A nanobody meets a DUF2829 domain: residue by residue at the interface

The most distinctive feature of this site is a phenylalanine. It sits in a loop, a flat aromatic ring with acidic side chains for neighbors, and much of the binder gathers around it. The target is a DUF2829 domain-containing protein from Ligilactobacillus, and the binder is a nanobody, a single antibody domain with three variable loops, CDR1 to CDR3. The structures and all the binding outcomes in this talk are computational predictions, not laboratory measurements.

Here is the target: MIEMTIIEAIKAIKDGQAITRKDEIGFGYYIPTDGPGGVEMYEEDGNLLSIRWNPRKDDLIADDWVIVKKITPRKKRYFHN

And here is the nanobody we start from: QVQLQESGGGLVQPGGSLRLSCAASGSTFVFNMMGWYRQAPGKQRELVAAIRKNGSPIYADSVKGRFTISRDNAKNTVYLQMNSLKPEDTAVYYCTAVNIDLGKRYWGQGTQVTVSS

Predicted starting complex, target first:
């Protein structure tokens, strides 16, 4: 895997891909969007963790970001089921 | 081989607190990530929180500000402090850990957390 800064990863990402920290593989995945929330977070099983990632300083300055295949989001549970 | 053992679950009133622990045995390495999933009856399991070996955490929006994850690498143990508990937090909580070099993910057997109104 090619490790890069977050800026490099966001610029290089393509449709169907996500970014994550190398050590976070298996847990959290980030999909930059042009939507009102910005960056969405997903977990390994495809469930939405956050509609708006609030990055920490250590995330923003990290150089171990990698581009991975997009996780397939699971169908969200409806409240009335 | 590697086993994850959860403890600290139980019955608590809304607004109460619980602290979950998960100790790994049979491992000579520090896991890249450790974390907690939960599964309520009739729902898909969901990631609650996870923590890198350097202590940097991630949280689901549903628990931010109420739950705190931490780890003790010397003990191969991860903790989840759960404050301001709600009935919606009722679930079986599963510990999980990943070793990237081995390509292995491990799971505990789960501990029940029940928040009754």
């Amino acid at each position: 895997m090619i490790e890069m800064t977050i800026i490099e990863a966001i610029k290089a990402i393509k449709d169907g891909q996500a970014i994550t920290r190398k050590d976070e593989i298996g847990f959290g995945y980030y999909i930059p969007t042009d939507g009102p929330g910005g960056v969405e977070m997903y977990e390994e099983d495809g469930n939405l963790l956050s509609i708006r990632w609030n990055p920490r300083k250590d995330d923003l300055i990290a150089d171990d970001w990698v581009i991975v295949k997009k996780i397939t989001p699971r169908k969200k549970r409806y409240f009335h089921n | 081989q590697v086993q994850l053992q959860e403890s600290g679950g139980g019955l608590v009133q809304p607004g109460g607190s619980l602290r979950l622990s998960c100790a790994a045995s049979g491992s000579t390495f520090v896991f890249n990530m450790m974390g907690w999933y939960r599964q309520a009856p009739g729902k898909q399991r969901e990631l609650v929180a996870a923590i890198r070996k350097n202590g940097s955490p991630i949280y689901a929006d549903s628990v931010k500000g109420r739950f705190t994850i931490s780890r003790d690498n010397a003990k191969n143990t991860v903790y989840l402090q759960m404050n301001s508990l709600k009935p919606e937090d009722t679930a079986v909580y599963y510990c999980t850990a990943v070793n990237i070099d081995l390509g292995k993910r491990y799971w505990g057997q789960g501990t029940q957390v029940t928040v009754s109104s």

Numbering simply runs along each chain, so it is not an antibody numbering scheme. The phenylalanine is target F27. Around it lie target D23 and E24 on a helix, G26 in the same loop, and D58 and D59, also helical. Target R21 and R56 add positive charge. On the binder, M33 in CDR1, A50 in CDR2, and T96, V98 and R105 in CDR3 all touch F27, and so does L47 from the framework. Binder R52 forms salt bridges with target E24 and D59. At the edge, the framework's R45 pairs with target D45, and D61 hydrogen-bonds to target S50. Each variant below is compared with the incumbent, the best design so far.

We begin in CDR2, with P to K at position 57. This variant is far inferior by the score, and the incumbent stays. The proline rests against target R56. The lysine has no reliably modelled position, so its contacts can't be read. One plausible reason for the loss is that lysine brings positive charge toward an arginine that already carries it.

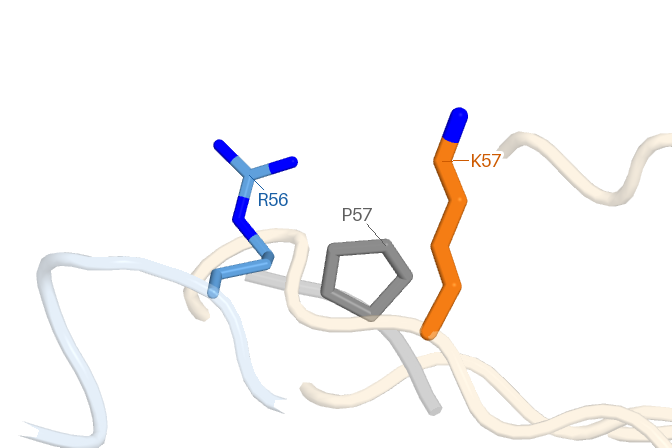
P to K at position 57, with the old side chain in gray, the new one in orange and target R56 in blue. Each close-up shows one of several predicted models, with close polar atoms joined by dashes; only those that persist from model to model count as bonds in the text.

Now CDR1, and M to F at position 33. Predicted affinity is much lower, so the methionine remains. That methionine lies against target D23, E24 and F27, at the heart of the site. The model doesn't place the phenylalanine with confidence. My inference is that a rigid, bulky ring is harder to fit here than a flexible chain.

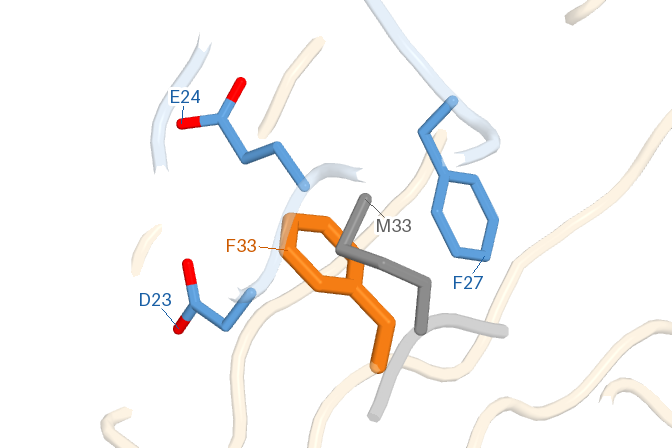
M to F at position 33, shown with target D23, E24 and F27.

In CDR3, the next variant has R to S at position 105. It is inferior by the score and is not carried forward. The arginine does two jobs: its side chain hydrogen-bonds to the backbone of target G26, and it lies along F27. The serine's placement is uncertain, but it is a much shorter side chain, which probably can't do both.

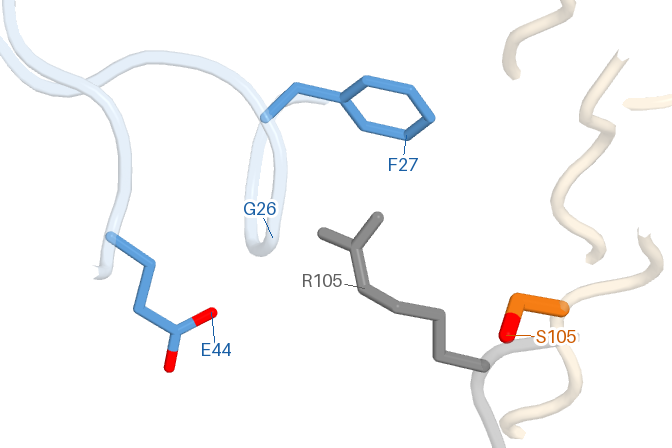
R to S at position 105, shown with target G26, F27 and E44.

Back at position 33, the edit is M to L. The result is a predicted loss, and the incumbent is unchanged. Leucine is greasy like methionine and not far from it in size, yet it too lacks a dependable position against D23, E24 and F27. Its branched shape may suit the spot less well, but the contacts don't settle the matter.

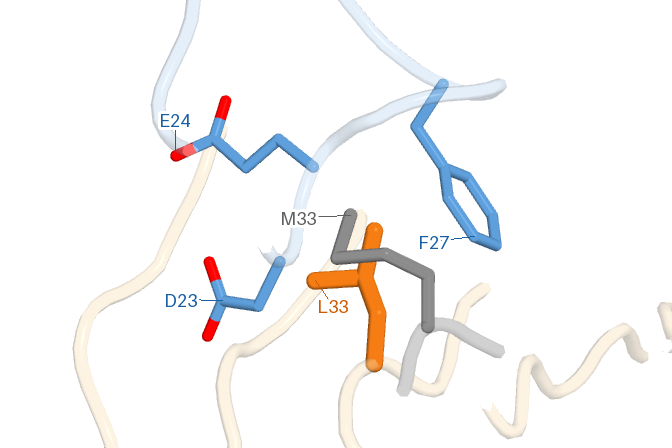
M to L at position 33, shown with target D23, E24 and F27.

Position 98, in CDR3, goes from V to L. By the score this variant is inferior, so the valine stays. Valine sits against target F27. Leucine is slightly larger, and the model is unsure where it goes. Perhaps the extra bulk is unwelcome beside the ring.

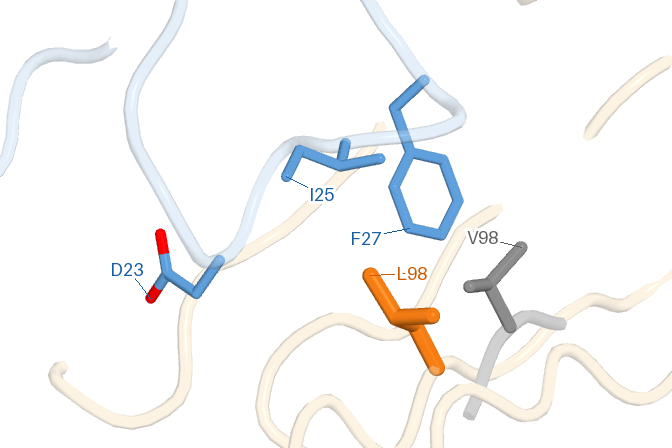
V to L at position 98, shown with target D23, I25 and F27.

Nearby, T becomes L at position 96. Predicted affinity falls a long way, and the threonine is kept. It also touches target F27. The leucine has no trustworthy placement, so we can only infer that a larger, fully nonpolar side chain doesn't suit this part of CDR3.

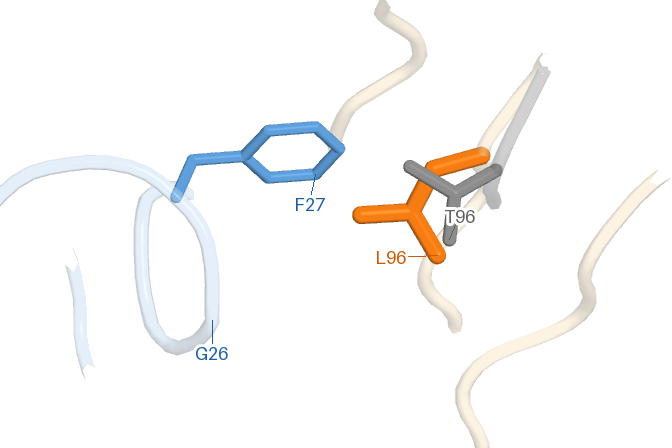
T to L at position 96, shown with target G26 and F27.

Next, in CDR2, comes S to R at position 56. This variant is superior by the score and becomes the incumbent. The serine makes a hydrogen bond to target D58. The arginine forms salt bridges with both D58 and D59, and it also lies against target R56, a neighbor of like charge. The likely reason for the gain is that two acidic partners outweigh one basic neighbor.

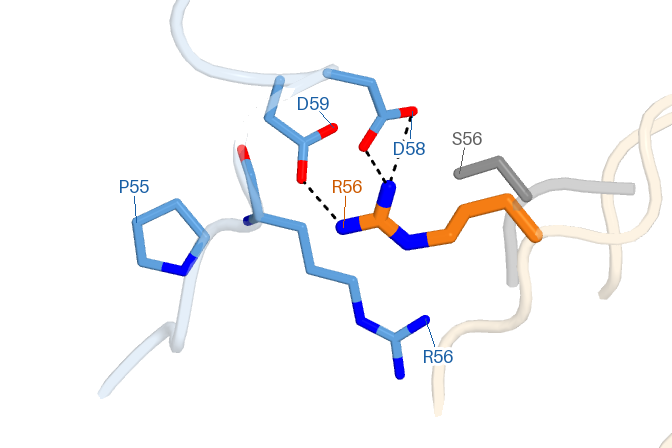
S to R at position 56, shown with target P55, R56, D58 and D59.

Position 98 returns, this time with V to A. There is a predicted gain, and the alanine is carried forward. It still touches target F27, with less side chain than the valine. Elsewhere, binder Y37 loses its hydrogen bond to target E43, and I58 loses its contacts with E24 and F27, while N32 now packs against D23. A smaller residue may simply sit more easily here, in line with the result for leucine.

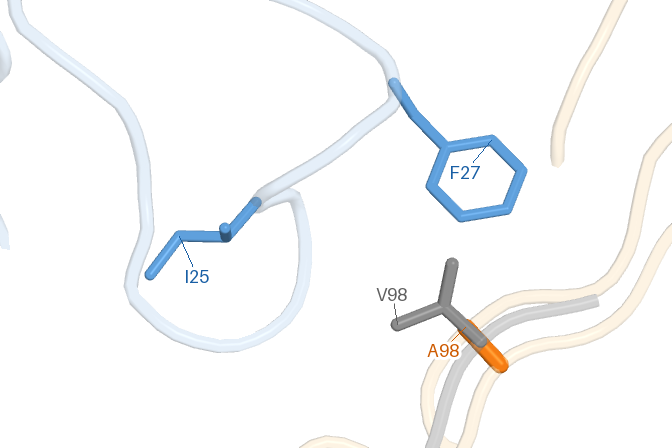
V to A at position 98, shown with target I25 and F27.

At position 105, R is now replaced by K. The score hardly moves, so the incumbent keeps its arginine. The lysine reproduces the old contacts, a side-chain hydrogen bond to the backbone of target G26 and packing on F27. Both residues are long and positively charged, which probably explains the tie.

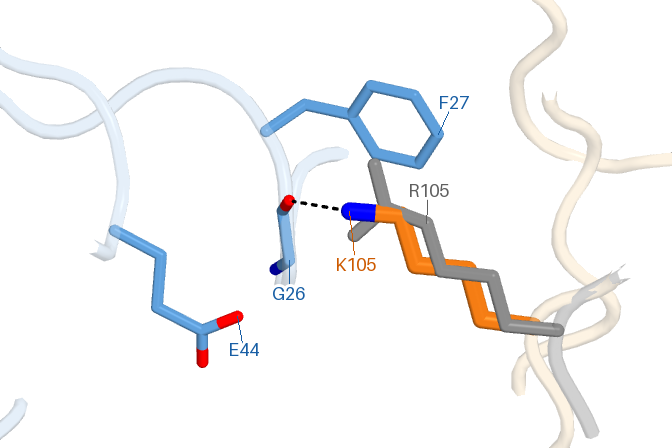
R to K at position 105, shown with target G26, F27 and E44.

The same position then takes R to S, on the newer background. The variant is again inferior by the score, and the arginine stays. This time the picture is clearer: the serine holds no lasting contact with the target, so the links to G26 and F27 are gone. Short reach is the natural inference.

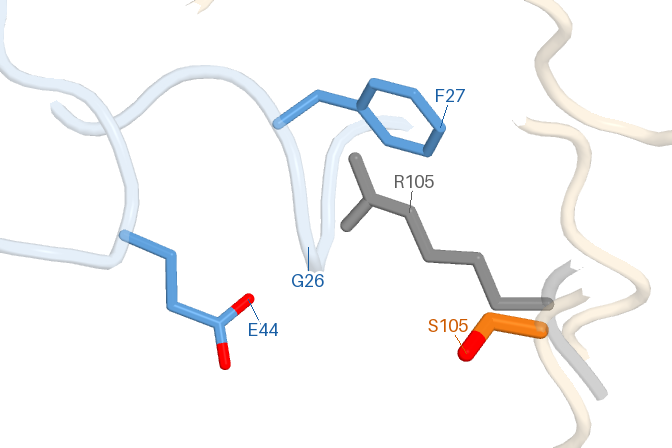
R to S at position 105 on the updated design, shown with target G26, F27 and E44.

Two edits come together in the next variant: R to T at position 52, in CDR2, and R to K at position 105. Predicted affinity is higher, and both are carried forward. R52 has salt bridges with target E24 and D59 but sits near R21, which has the same charge. T52 gives those up and packs on D23. Meanwhile, binder R56 picks up a salt bridge with E24 and a hydrogen bond to Y30. K105 keeps its predecessor's contacts. Since that lysine alone makes no difference on the same background, the gain probably depends on T52, though T52 is never tested by itself.

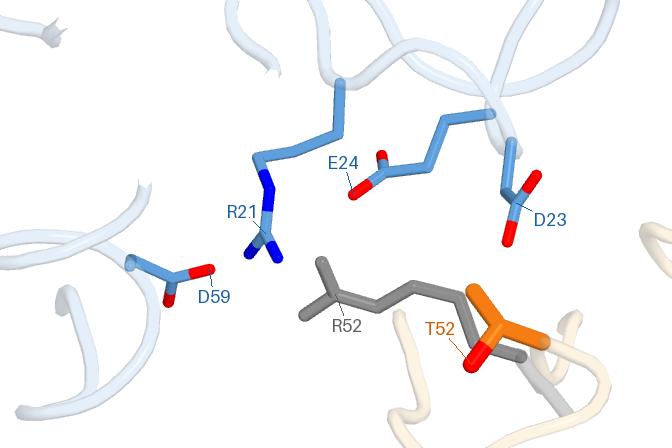
R to T at position 52, shown with target R21, D23, E24 and D59.

Staying in CDR2, N becomes Y at position 54. This variant scores level with the incumbent, so the asparagine stays. Either residue only brushes target D23. A side chain at the margin of the interface has little to win or lose, which fits the result.

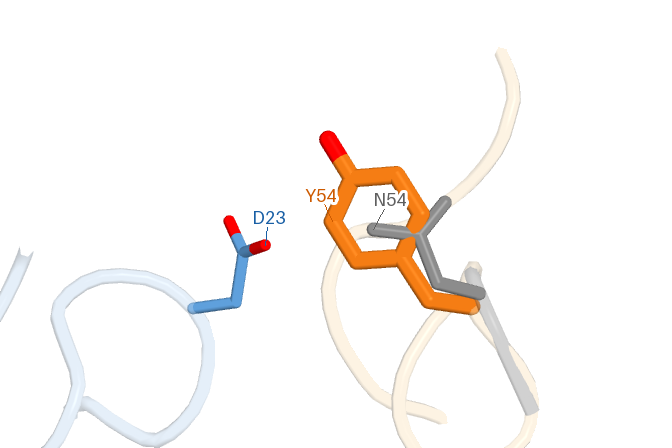
N to Y at position 54, shown with target D23.

In CDR1, position 33 goes from M to A. The variant is superior by the score and takes over as the incumbent. In this background, the methionine touches target E24 and F27; the alanine keeps only F27. Around it, the side chain of N32 now hydrogen-bonds to the backbone of D23 and I25, and binder R45 shows a salt bridge with target D45. The small residue may leave its neighbors freer to settle, but that is an inference.

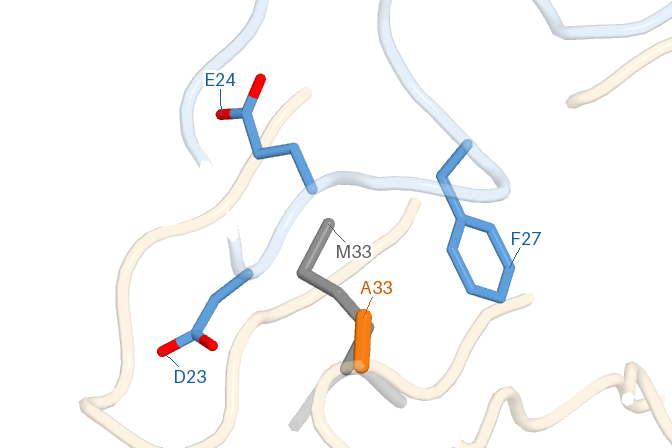
M to A at position 33, shown with target D23, E24 and F27.

Now A goes to V at position 98, restoring the original residue on the improved design. It makes no real difference by the score, and the alanine stays. Both pack on target F27. N32 trades its hydrogen bonds to the target backbone for one to the D23 side chain, and I58 touches E24. The earlier advantage of alanine doesn't show here, so it may depend on the background.

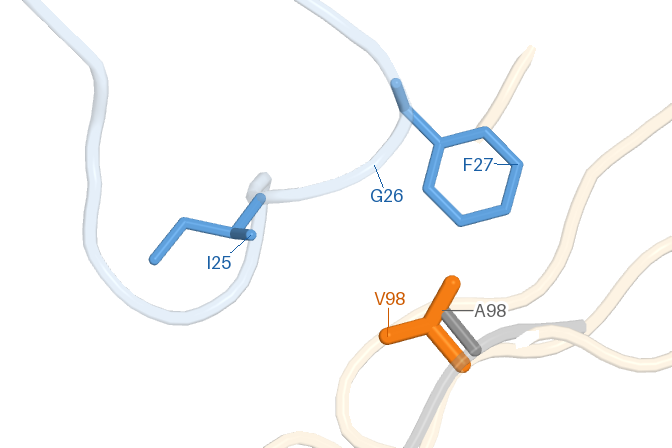
A to V at position 98, shown with target I25, G26 and F27.

The next variant pairs K to Y at position 53 with K to S at position 105. It is a predicted loss, and neither edit is kept. K53 packs on target D23, and the tyrosine makes no stable contact. K105 has the G26 backbone hydrogen bond, the F27 packing and a salt bridge with E44; the serine has none of them. Serine at 105 also loses when tested alone, so it probably contributes, but the tyrosine's share is unknown.

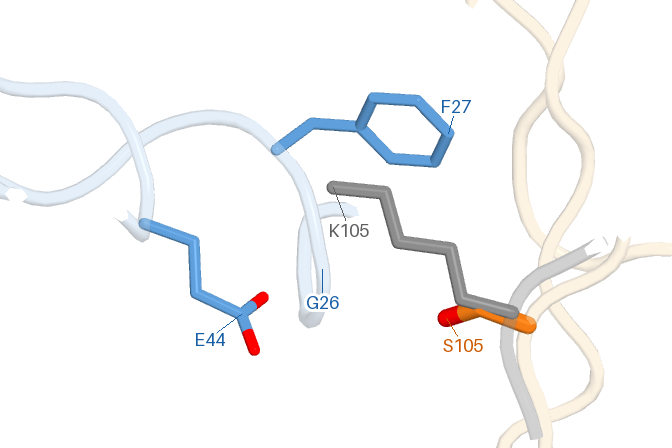
K to S at position 105, shown with target G26, F27 and E44.

In CDR2, R changes to Q at position 56 along with Y to K at position 59. Predicted affinity is far lower, and the incumbent stands. Binder R56 bridges target E24, D58 and D59. Glutamine, which is uncharged, manages only hydrogen bonds to R21 and D58. Y59 merely grazes L49, and its lysine replacement finds no steady partner. The lost salt bridges are the likeliest cause, though the edits are not separated.

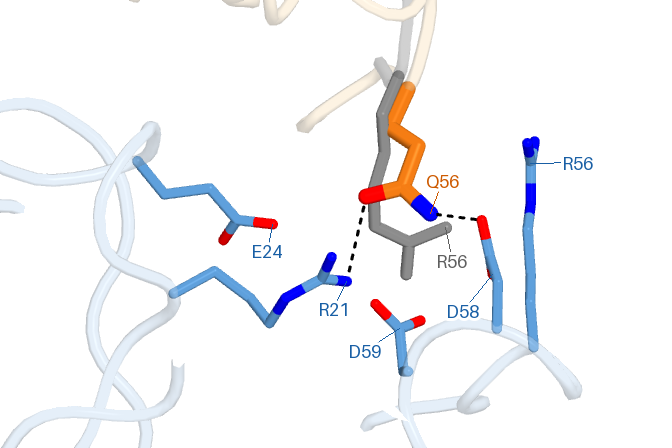
R to Q at position 56, shown with target R21, E24, R56, D58 and D59.

Another CDR2 pair follows: A to F at position 50 and R to W at position 56. By the score it is neither superior nor inferior, so the incumbent is retained. F50 packs on target E24, F27 and G28, where A50 touches only F27. W56 gives up every salt bridge but packs on target R56 and D58 and hydrogen-bonds to D58. Added aromatic contact may offset lost charge, but we can't say which edit does what.

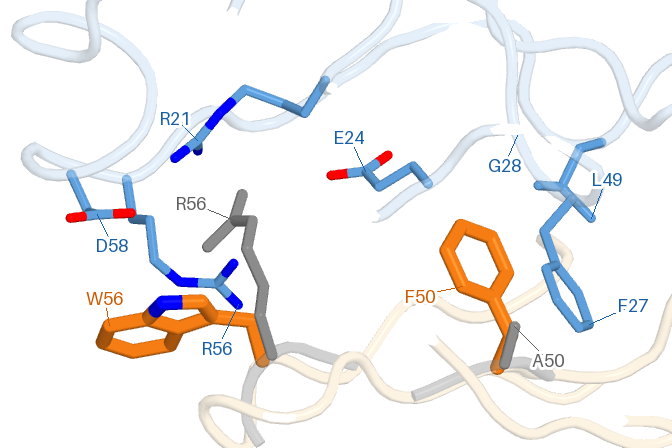
R to W at position 56 and A to F at position 50, shown with target R21, E24, F27, G28, L49, R56 and D58.

That leaves the overall best design, which carries A33, T52, R56, A98 and K105. By the score it is far superior to the starting nanobody, and its interface is modelled with confidence. Whether it binds in reality is unknown.

The best design reads: QVQLQESGGGLVQPGGSLRLSCAASGSTFVFNAMGWYRQAPGKQRELVAAITKNGRPIYADSVKGRFTISRDNAKNTVYLQMNSLKPEDTAVYYCTAANIDLGKKYWGQGTQVTVSS

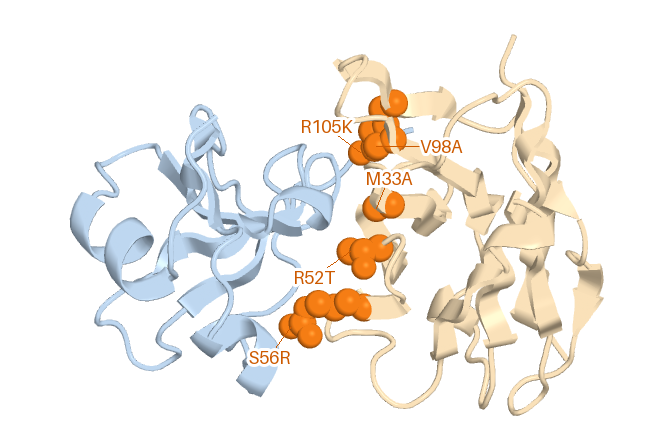
The whole complex, with the target in pale blue, the binder in pale orange and the side chains that differ from the start as orange spheres.

So what does this target want from a binder? The predictions favor a close, modest surface around target F27. Position 33 does best with alanine, and leucine and phenylalanine both lose to methionine there. Position 98 takes alanine or valine, but not leucine. Position 96 favors threonine over leucine. Larger is not always worse, though, since phenylalanine at 50 is tolerated alongside tryptophan at 56.

Position 105 needs a long, positively charged side chain that reaches the G26 backbone and lies on F27. Arginine and lysine score about equally when compared directly; serine is best avoided.

The acidic group of E24, D58 and D59 favors arginine at position 56. Glutamine there, paired with lysine at 59, does far worse, while tryptophan, paired with phenylalanine at 50, holds level. With arginine at 56, position 52 can apparently give up its own charge for threonine. Lysine at 57, facing target R56, is one to avoid.

Finally, N32, R45, L47 and D61 hold much of the rest of the interface through hydrogen bonds, a salt bridge and packing. None of them is varied here, so the safest reading is to leave them alone.